User: How does an antibody grip a surface where aromatic rings sit among lysines and exposed strand backbone? The target is a DUF2914 domain-containing protein from candidate-phyla bacteria.

Target: MPAEKINEKIKAGVVFGAAGPVPRWFTWRKKKILVTSVNYKWKSTDGKAVLLHFAVSADSGNYEISFNRDSMEWKLLKSEIL

Starting antibody Fv: VH: EVQLVESGGGLVQPGGSLRLSCAASGFDFRLGWMHWVRQAPGKGLEWVARIKVDDGDTRYADSVKGRFTISADTSKNTAYLQMNSLRAEDTAVYYCSRGGSPFQRFLDVWGQGTLVTVSS VL: DIQMTQSPSSLSASVGDRVTITCRASQDVYNNVAWYQQKPGKAPKLLIYSASTLQSGVPSRFSGSRSGTDFTLTISSLQPEDFATYYCQQNYDDLLTFGQGTKVEIK

Predicted structure:
């Protein structure tokens, strides 16, 4: 399945380490998705807000999630279901 | 096979305008991140701009902000770089490149480049 | 902007030599560094991504490593086709930046 744009608010379970947040799971449309690896992370800027992006793998597929450091909001931006 | 082909380069006077095209094939263009990178003669690589094709989100290097516009047309699988108010320092080979998959941020495919010369 | 300071700017080496090129990021970029090879008149070619992962089709004599904000590209045994200019690039910030380049020339 090709990657699909989502752009929806999510809840995330996160461990904060020395290198910042590490997402462990998130919920999307009542489903809990367990992160099996964080493959890639990067930052972007939206106005003054810094967004942290995470490319993550789960059993169901690959996902891009973001964290807005100002609002503390997590979003699912893209999914690629396996 | 993934391919990117640039066109539209040429000779233009300072203050002039030029539009570059980057025709893409072999991947889902709608999900692509498309970049322009330039290289002045005998110099290194300079990133110019990128567009997220799916939502039109753009970013520009400070050296081109307000003068260059990156865009994409999904019906033609083509990215564009509109260059206005051109200066001599814009003289370069312009490459288009694809960012990796939607979950990666390196430039894994490059076109052959198109030369832009800004000279009186 | 995140600056990538690449060294040396050029080097001369013989076929079979071990070659090491370094980049230092002006701030933490984690593993978000790629290395590119460019031959005269050609487009750059991706060699290494995520600091140390070899792109498909790239010979195993190329390797990349990270120590904090210091990144290294190594060619274990230089071949004739490796005489080229090499660039590092950070892709942690969505404003991408390249190192200045390192020209590897035949001795």

Model: It has to cover greasy surfaces without stranding charges or hydrogen-bonding groups. Every structure and binding effect here is a computational prediction, not a measurement. Numbering is sequential along each chain, and the parent is the best design so far.

User: Heavy Gln104 grazes target Tyr40. Should I expect Gln104Leu to leave binding intact, or change it?

Model: Leave it intact, by prediction. Leucine packs against Tyr40, but a salt bridge and a backbone hydrogen bond disappear elsewhere, perhaps cancelling the gain. The parent stays.

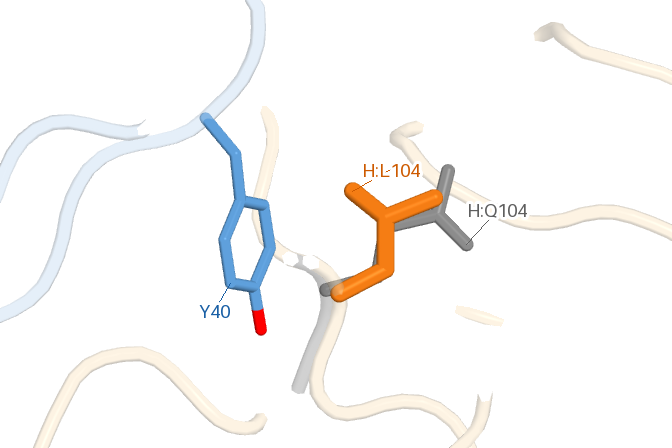
Heavy Gln104Leu beside target Tyr40, with the old side chain gray, the new orange and target residues blue. In every panel, a dashed line is a polar contact in that particular model; a bond that most other predictions lack is treated as absent in the text.

User: Light Tyr92 lies against target Lys41, Trp42 and Lys43, and light Asp94 against Ser44. Both make backbone hydrogen bonds to Lys43. Is binding better after Tyr92Val with Asp94Gly, or not?

Model: Not. It's predicted to be worse, with no reliable pose. Lost ring surface or a floppier loop could be responsible; this step cannot separate them.

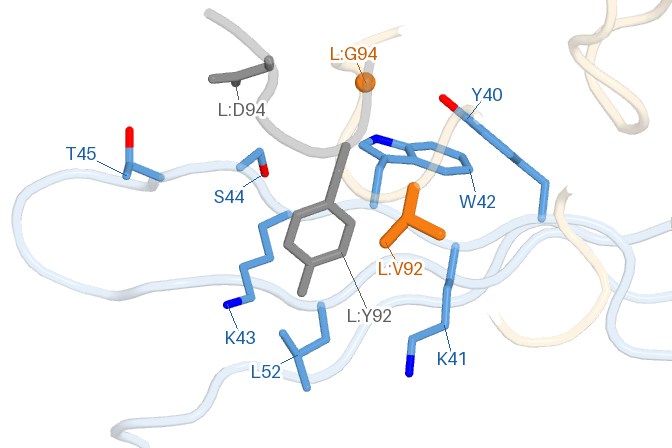
Light Tyr92Val and Asp94Gly near target Tyr40 through Thr45 and Leu52.

User: Heavy Leu31 touches target Pro2 and Ala3. Heavy Leu31Phe plus light Tyr92Asp, at that same strand contact: keep or toss?

Model: Toss; predicted binding worsens, and the placement is uncertain. Aspartate may cover the strand poorly, but the phenylalanine could also be at fault.

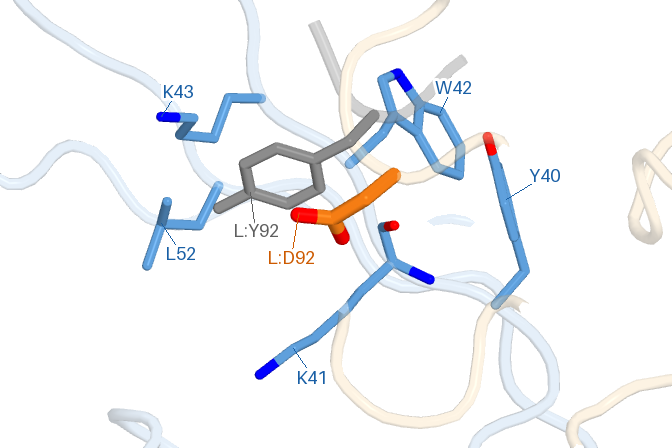
Light Tyr92Asp near target Tyr40 through Lys43 and Leu52.

User: Heavy Trp33 just brushes target Trp42 and Lys78. Give me a call on Trp33Tyr: keep, cut, or indifferent?

Model: Indifferent; computed binding is flat. Tyrosine skims target Glu64 and Lys78, apparently exchanging one marginal contact for another. The parent keeps tryptophan.

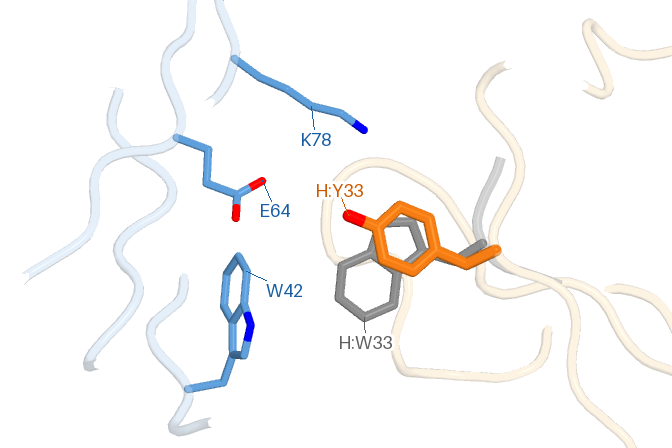
Heavy Trp33Tyr with target Trp42, Glu64 and Lys78.

User: Heavy Arg105 rests on target Tyr40 and Trp42. Should I expect Arg105Gly to change binding?

Model: Yes, for the worse, and the prediction settles on no clear pose. Glycine probably leaves those rings uncovered and loosens the loop.

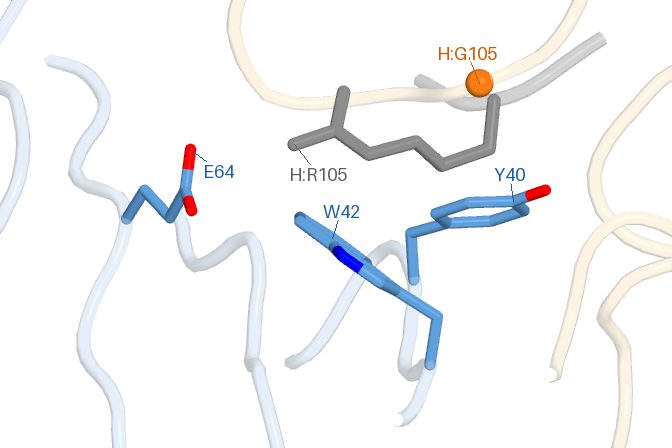
Heavy Arg105Gly near target Tyr40, Trp42 and Glu64.

User: Light Tyr92 spans target Lys41 to Lys43. Is binding better after Tyr92Asn alone?

Model: No, it's predicted to weaken, without a dependable pose. Asparagine has the same backbone groups, so the missing ring is the likely cause.

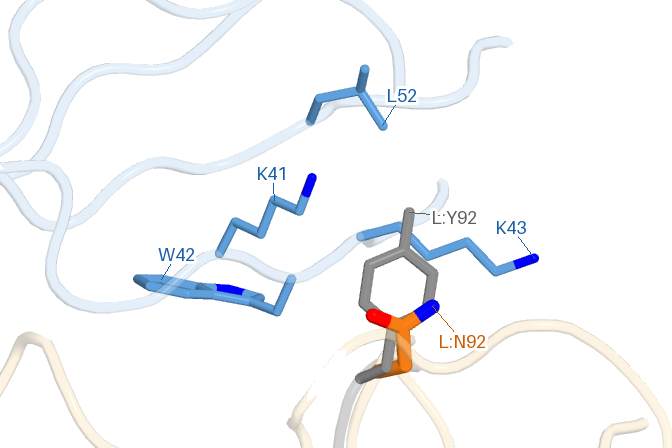
Light Tyr92Asn, laid onto the parent's pose, with target Lys41, Trp42, Lys43 and Leu52.

User: Heavy Asp28 hardly reaches target Pro2. Asp28Tyr: keep or toss?

Model: Either. Modelled binding is unaffected. Tyrosine finds no lasting contact, suggesting this position lies outside the working interface. The parent stands.

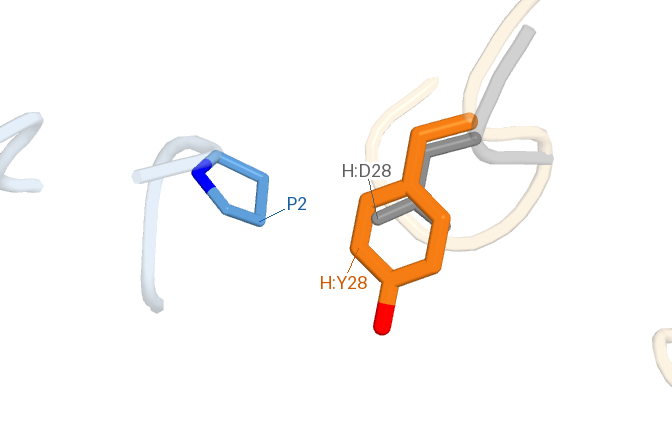
Heavy Asp28Tyr near target Pro2.

User: Light Asp93 leans on target Lys43. Your call on Asp93Ser?

Model: Cut; predicted binding worsens. No trustworthy pose emerges, but removing a negative charge beside that lysine is a plausible cost.

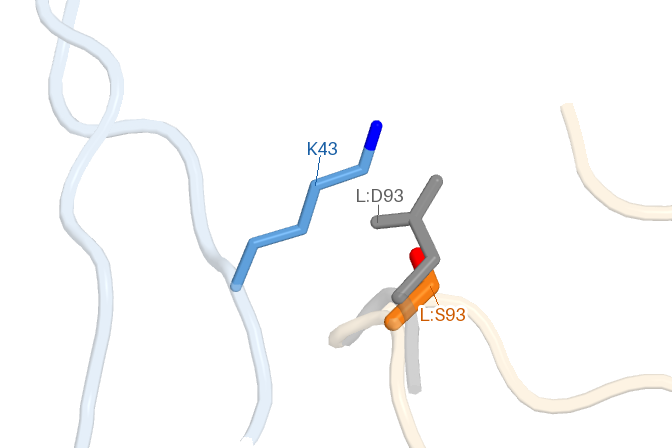
Light Asp93Ser beside target Lys43.

User: Back to light Tyr92, over target Lys41, Trp42 and Lys43. Should I expect Tyr92Trp to leave binding intact, or change it?

Model: Change it, for the better, in the prediction. Tryptophan keeps that packing and the backbone hydrogen bond, and also reaches target Leu52. A broad ring seems to suit the lysines' hydrocarbon stems and the leucine, which fits the poorer showing of smaller residues. This becomes the parent.

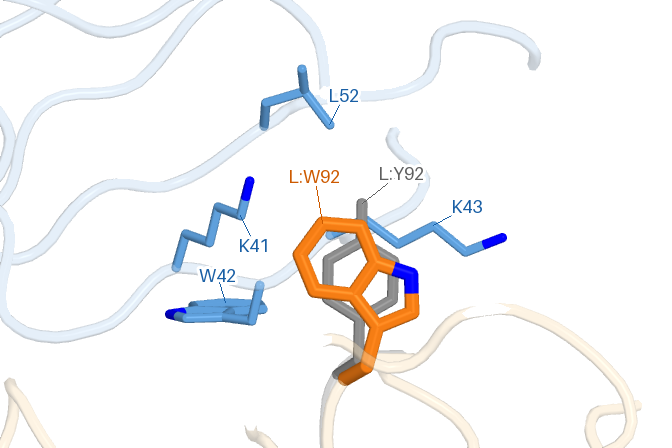
Light Tyr92Trp with target Lys41, Trp42, Lys43 and Leu52.

User: In this parent, heavy Trp33 packs against target Trp42. Is binding better after Trp33Tyr here, or not?

Model: Better, yes, as computed. Tyrosine only grazes target Lys78, while heavy Asp54 trades its Lys78 salt bridge for contact with Lys5. These contacts don't explain the gain. The replacement was neutral earlier, so its value apparently depends on context. It is carried forward.

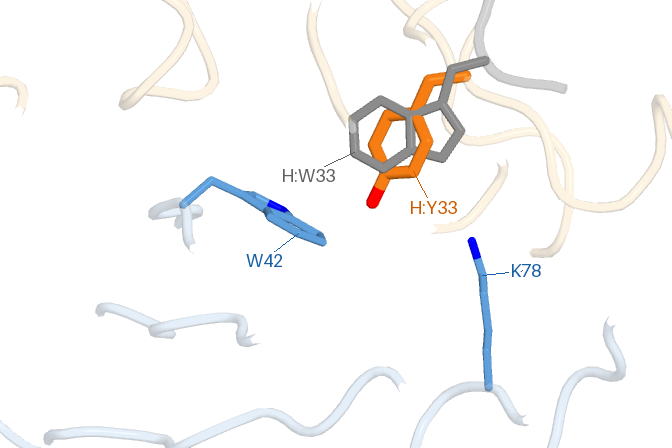
Heavy Trp33Tyr with target Trp42 and Lys78.

User: Heavy Phe103 touches target Ala3, Asn62, Tyr63, Glu64, Lys78 and Glu80. Phe103Glu: keep or toss?

Model: Toss; predicted binding falls sharply. Glutamate sits instead against Tyr40 and Trp42, hydrogen-bonding to Tyr40, and heavy Arg105 loses a salt bridge to Glu64. An acid probably cannot replace a ring in a patch already holding two glutamates.

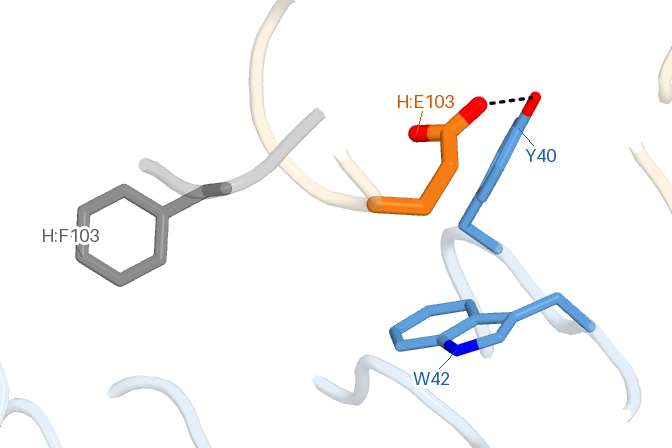
Heavy Phe103Glu with target Tyr40 and Trp42, the old binder laid onto the new pose.

User: Heavy Asp54 lies against target Lys5. Keep, cut, or indifferent on Asp54Gln?

Model: Cut; modelled binding is far worse. Glutamine meets target Ala3 and Lys78, and target Glu64 swaps its salt bridge from heavy Arg105 to heavy Lys52. A short acid likely suits this lysine-rich area better than a longer, neutral amide.

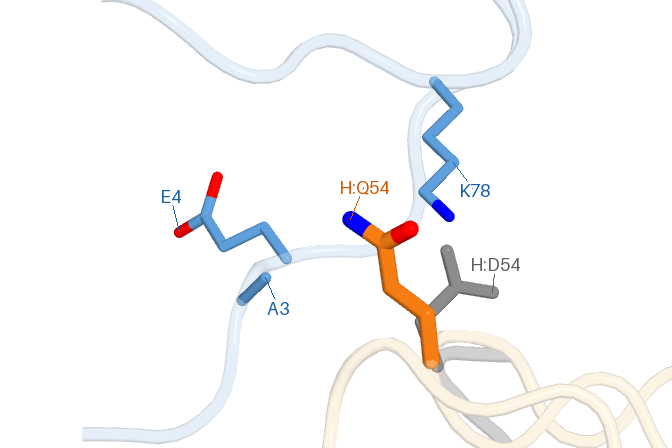
Heavy Asp54Gln with target Ala3, Glu4 and Lys78, the old binder laid onto the new pose.

User: Heavy Arg105 now covers target Tyr40 and Trp42 and pairs with Glu64, though it sits near the like-charged Lys78. Should I expect Arg105Tyr to change binding?

Model: Yes, for the worse, by prediction. Tyrosine still covers both rings, and its backbone hydrogen-bonds to Tyr40, but the salt bridge goes and heavy Phe103 loses some packing. Taken with the glycine result, this suggests that arginine's reach and charge both matter.

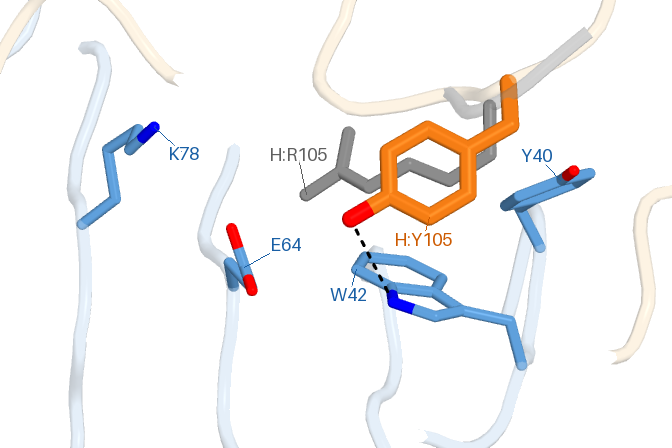
Heavy Arg105Tyr with target Tyr40, Trp42, Glu64 and Lys78.

User: Heavy Gly100 has no steady contact, and light Tyr30 rests on target Ala19 and Lys41. Is binding better after heavy Gly100Ile with light Tyr30Phe, or not?

Model: Better, yes, in the model. Phenylalanine keeps the same partners, isoleucine makes no steady contact, and the pose shifts. Target Lys78 gains a hydrogen bond from heavy Tyr33 and a salt bridge from heavy Asp54, though heavy Lys52 also comes close, and contacts with target Ala3 and Lys5 fade. Isoleucine might reshape its loop, but neither replacement can be credited alone. Both enter the parent.

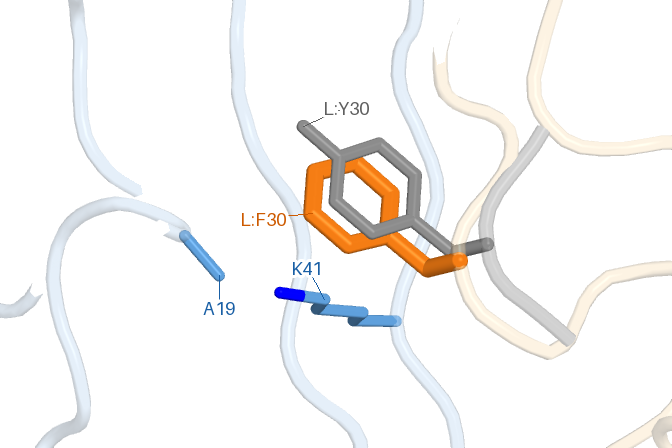
Light Tyr30Phe with target Ala19 and Lys41.

User: Heavy Pro102 lightly touches target Tyr40, Trp42 and Ala55. Pro102Ile: keep or toss?

Model: Toss; predicted binding worsens. Isoleucine is just as peripheral, skimming Asn39, Tyr40 and Trp42. The contacts explain little; proline may help hold the loop's shape.

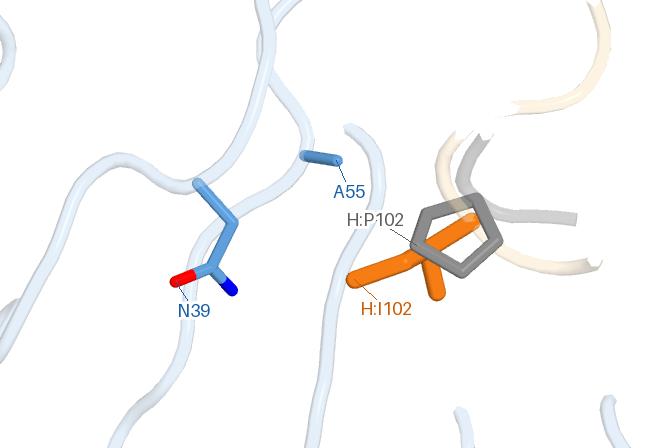
Heavy Pro102Ile with target Asn39 and Ala55.

User: Heavy Phe106 presses on target Tyr40. Give me a call on Phe106Ala.

Model: Cut; computed binding drops steeply. Alanine loses touch with the target, heavy Gln104 moves from Trp42 to Tyr40, and heavy Arg105 loses its hydrogen bond to the Lys43 backbone. The ring probably both covers Tyr40 and braces the loop.

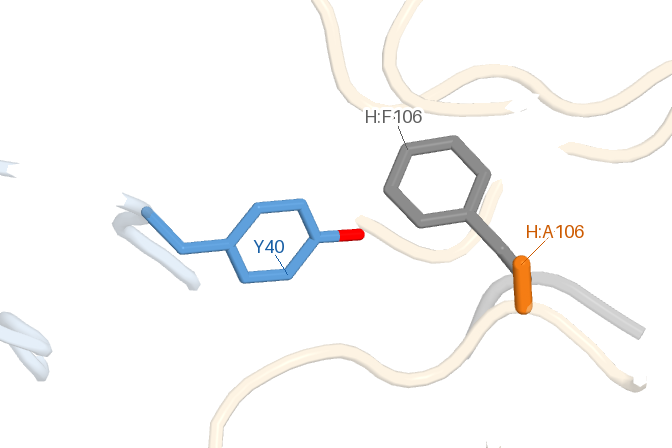
Heavy Phe106Ala near target Tyr40.

User: At that same Tyr40 contact, should I expect heavy Phe106Tyr to leave binding intact, or change it?

Model: Leave it intact, as predicted. Tyrosine also packs against Tyr40, so the ring seems to count and the hydroxyl is merely tolerated. Phenylalanine stays.

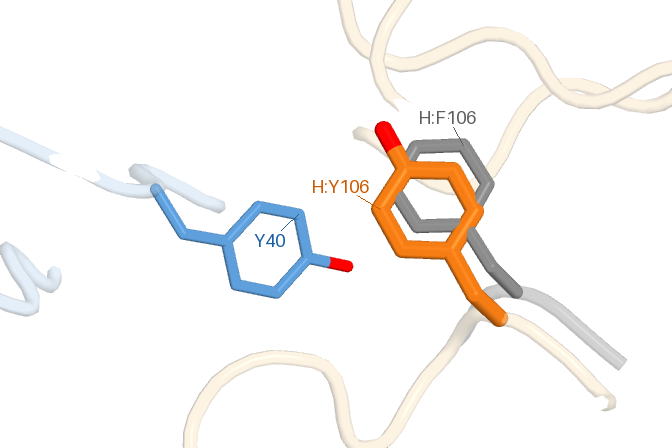
Heavy Phe106Tyr beside target Tyr40.

User: Which design comes out best, and what does this target want?

Model: The best carries heavy Trp33Tyr and Gly100Ile with light Tyr30Phe and Tyr92Trp. It is predicted to bind far better than the start, with moderate confidence in its interface.

Its sequence: VH: EVQLVESGGGLVQPGGSLRLSCAASGFDFRLGYMHWVRQAPGKGLEWVARIKVDDGDTRYADSVKGRFTISADTSKNTAYLQMNSLRAEDTAVYYCSRGISPFQRFLDVWGQGTLVTVSS VL: DIQMTQSPSSLSASVGDRVTITCRASQDVFNNVAWYQQKPGKAPKLLIYSASTLQSGVPSRFSGSRSGTDFTLTISSLQPEDFATYYCQQNWDDLLTFGQGTKVEIK

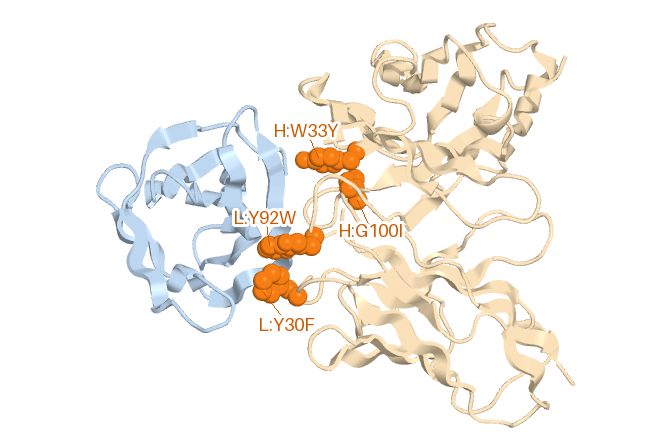
The final complex, target pale blue and binder pale orange, with side chains that differ from the start as orange spheres.

The predictions favor a binder that covers the target strand from Tyr40 to Thr45 with rings and hydrogen-bonds to its backbone, here through light Asn32, Trp92 and Asp94 and heavy Arg59 and Arg105. Light position 92 does best with tryptophan, which reaches target Leu52. Target Tyr40 is served by phenylalanine at heavy 103 and phenylalanine or tyrosine at heavy 106, and target Trp42 by arginine at heavy 105.

They also favor acids facing the lysines: light Asp93 at target Lys43, and heavy Asp54, joined by heavy Tyr33, at target Lys78. Heavy Ile100 and light Phe30 are supported only as a pair. The changes they disfavor are shrinking the rings at light 92 and heavy 106, putting an acid at heavy 103, neutralizing those two aspartates, and giving up heavy Pro102 or Arg105.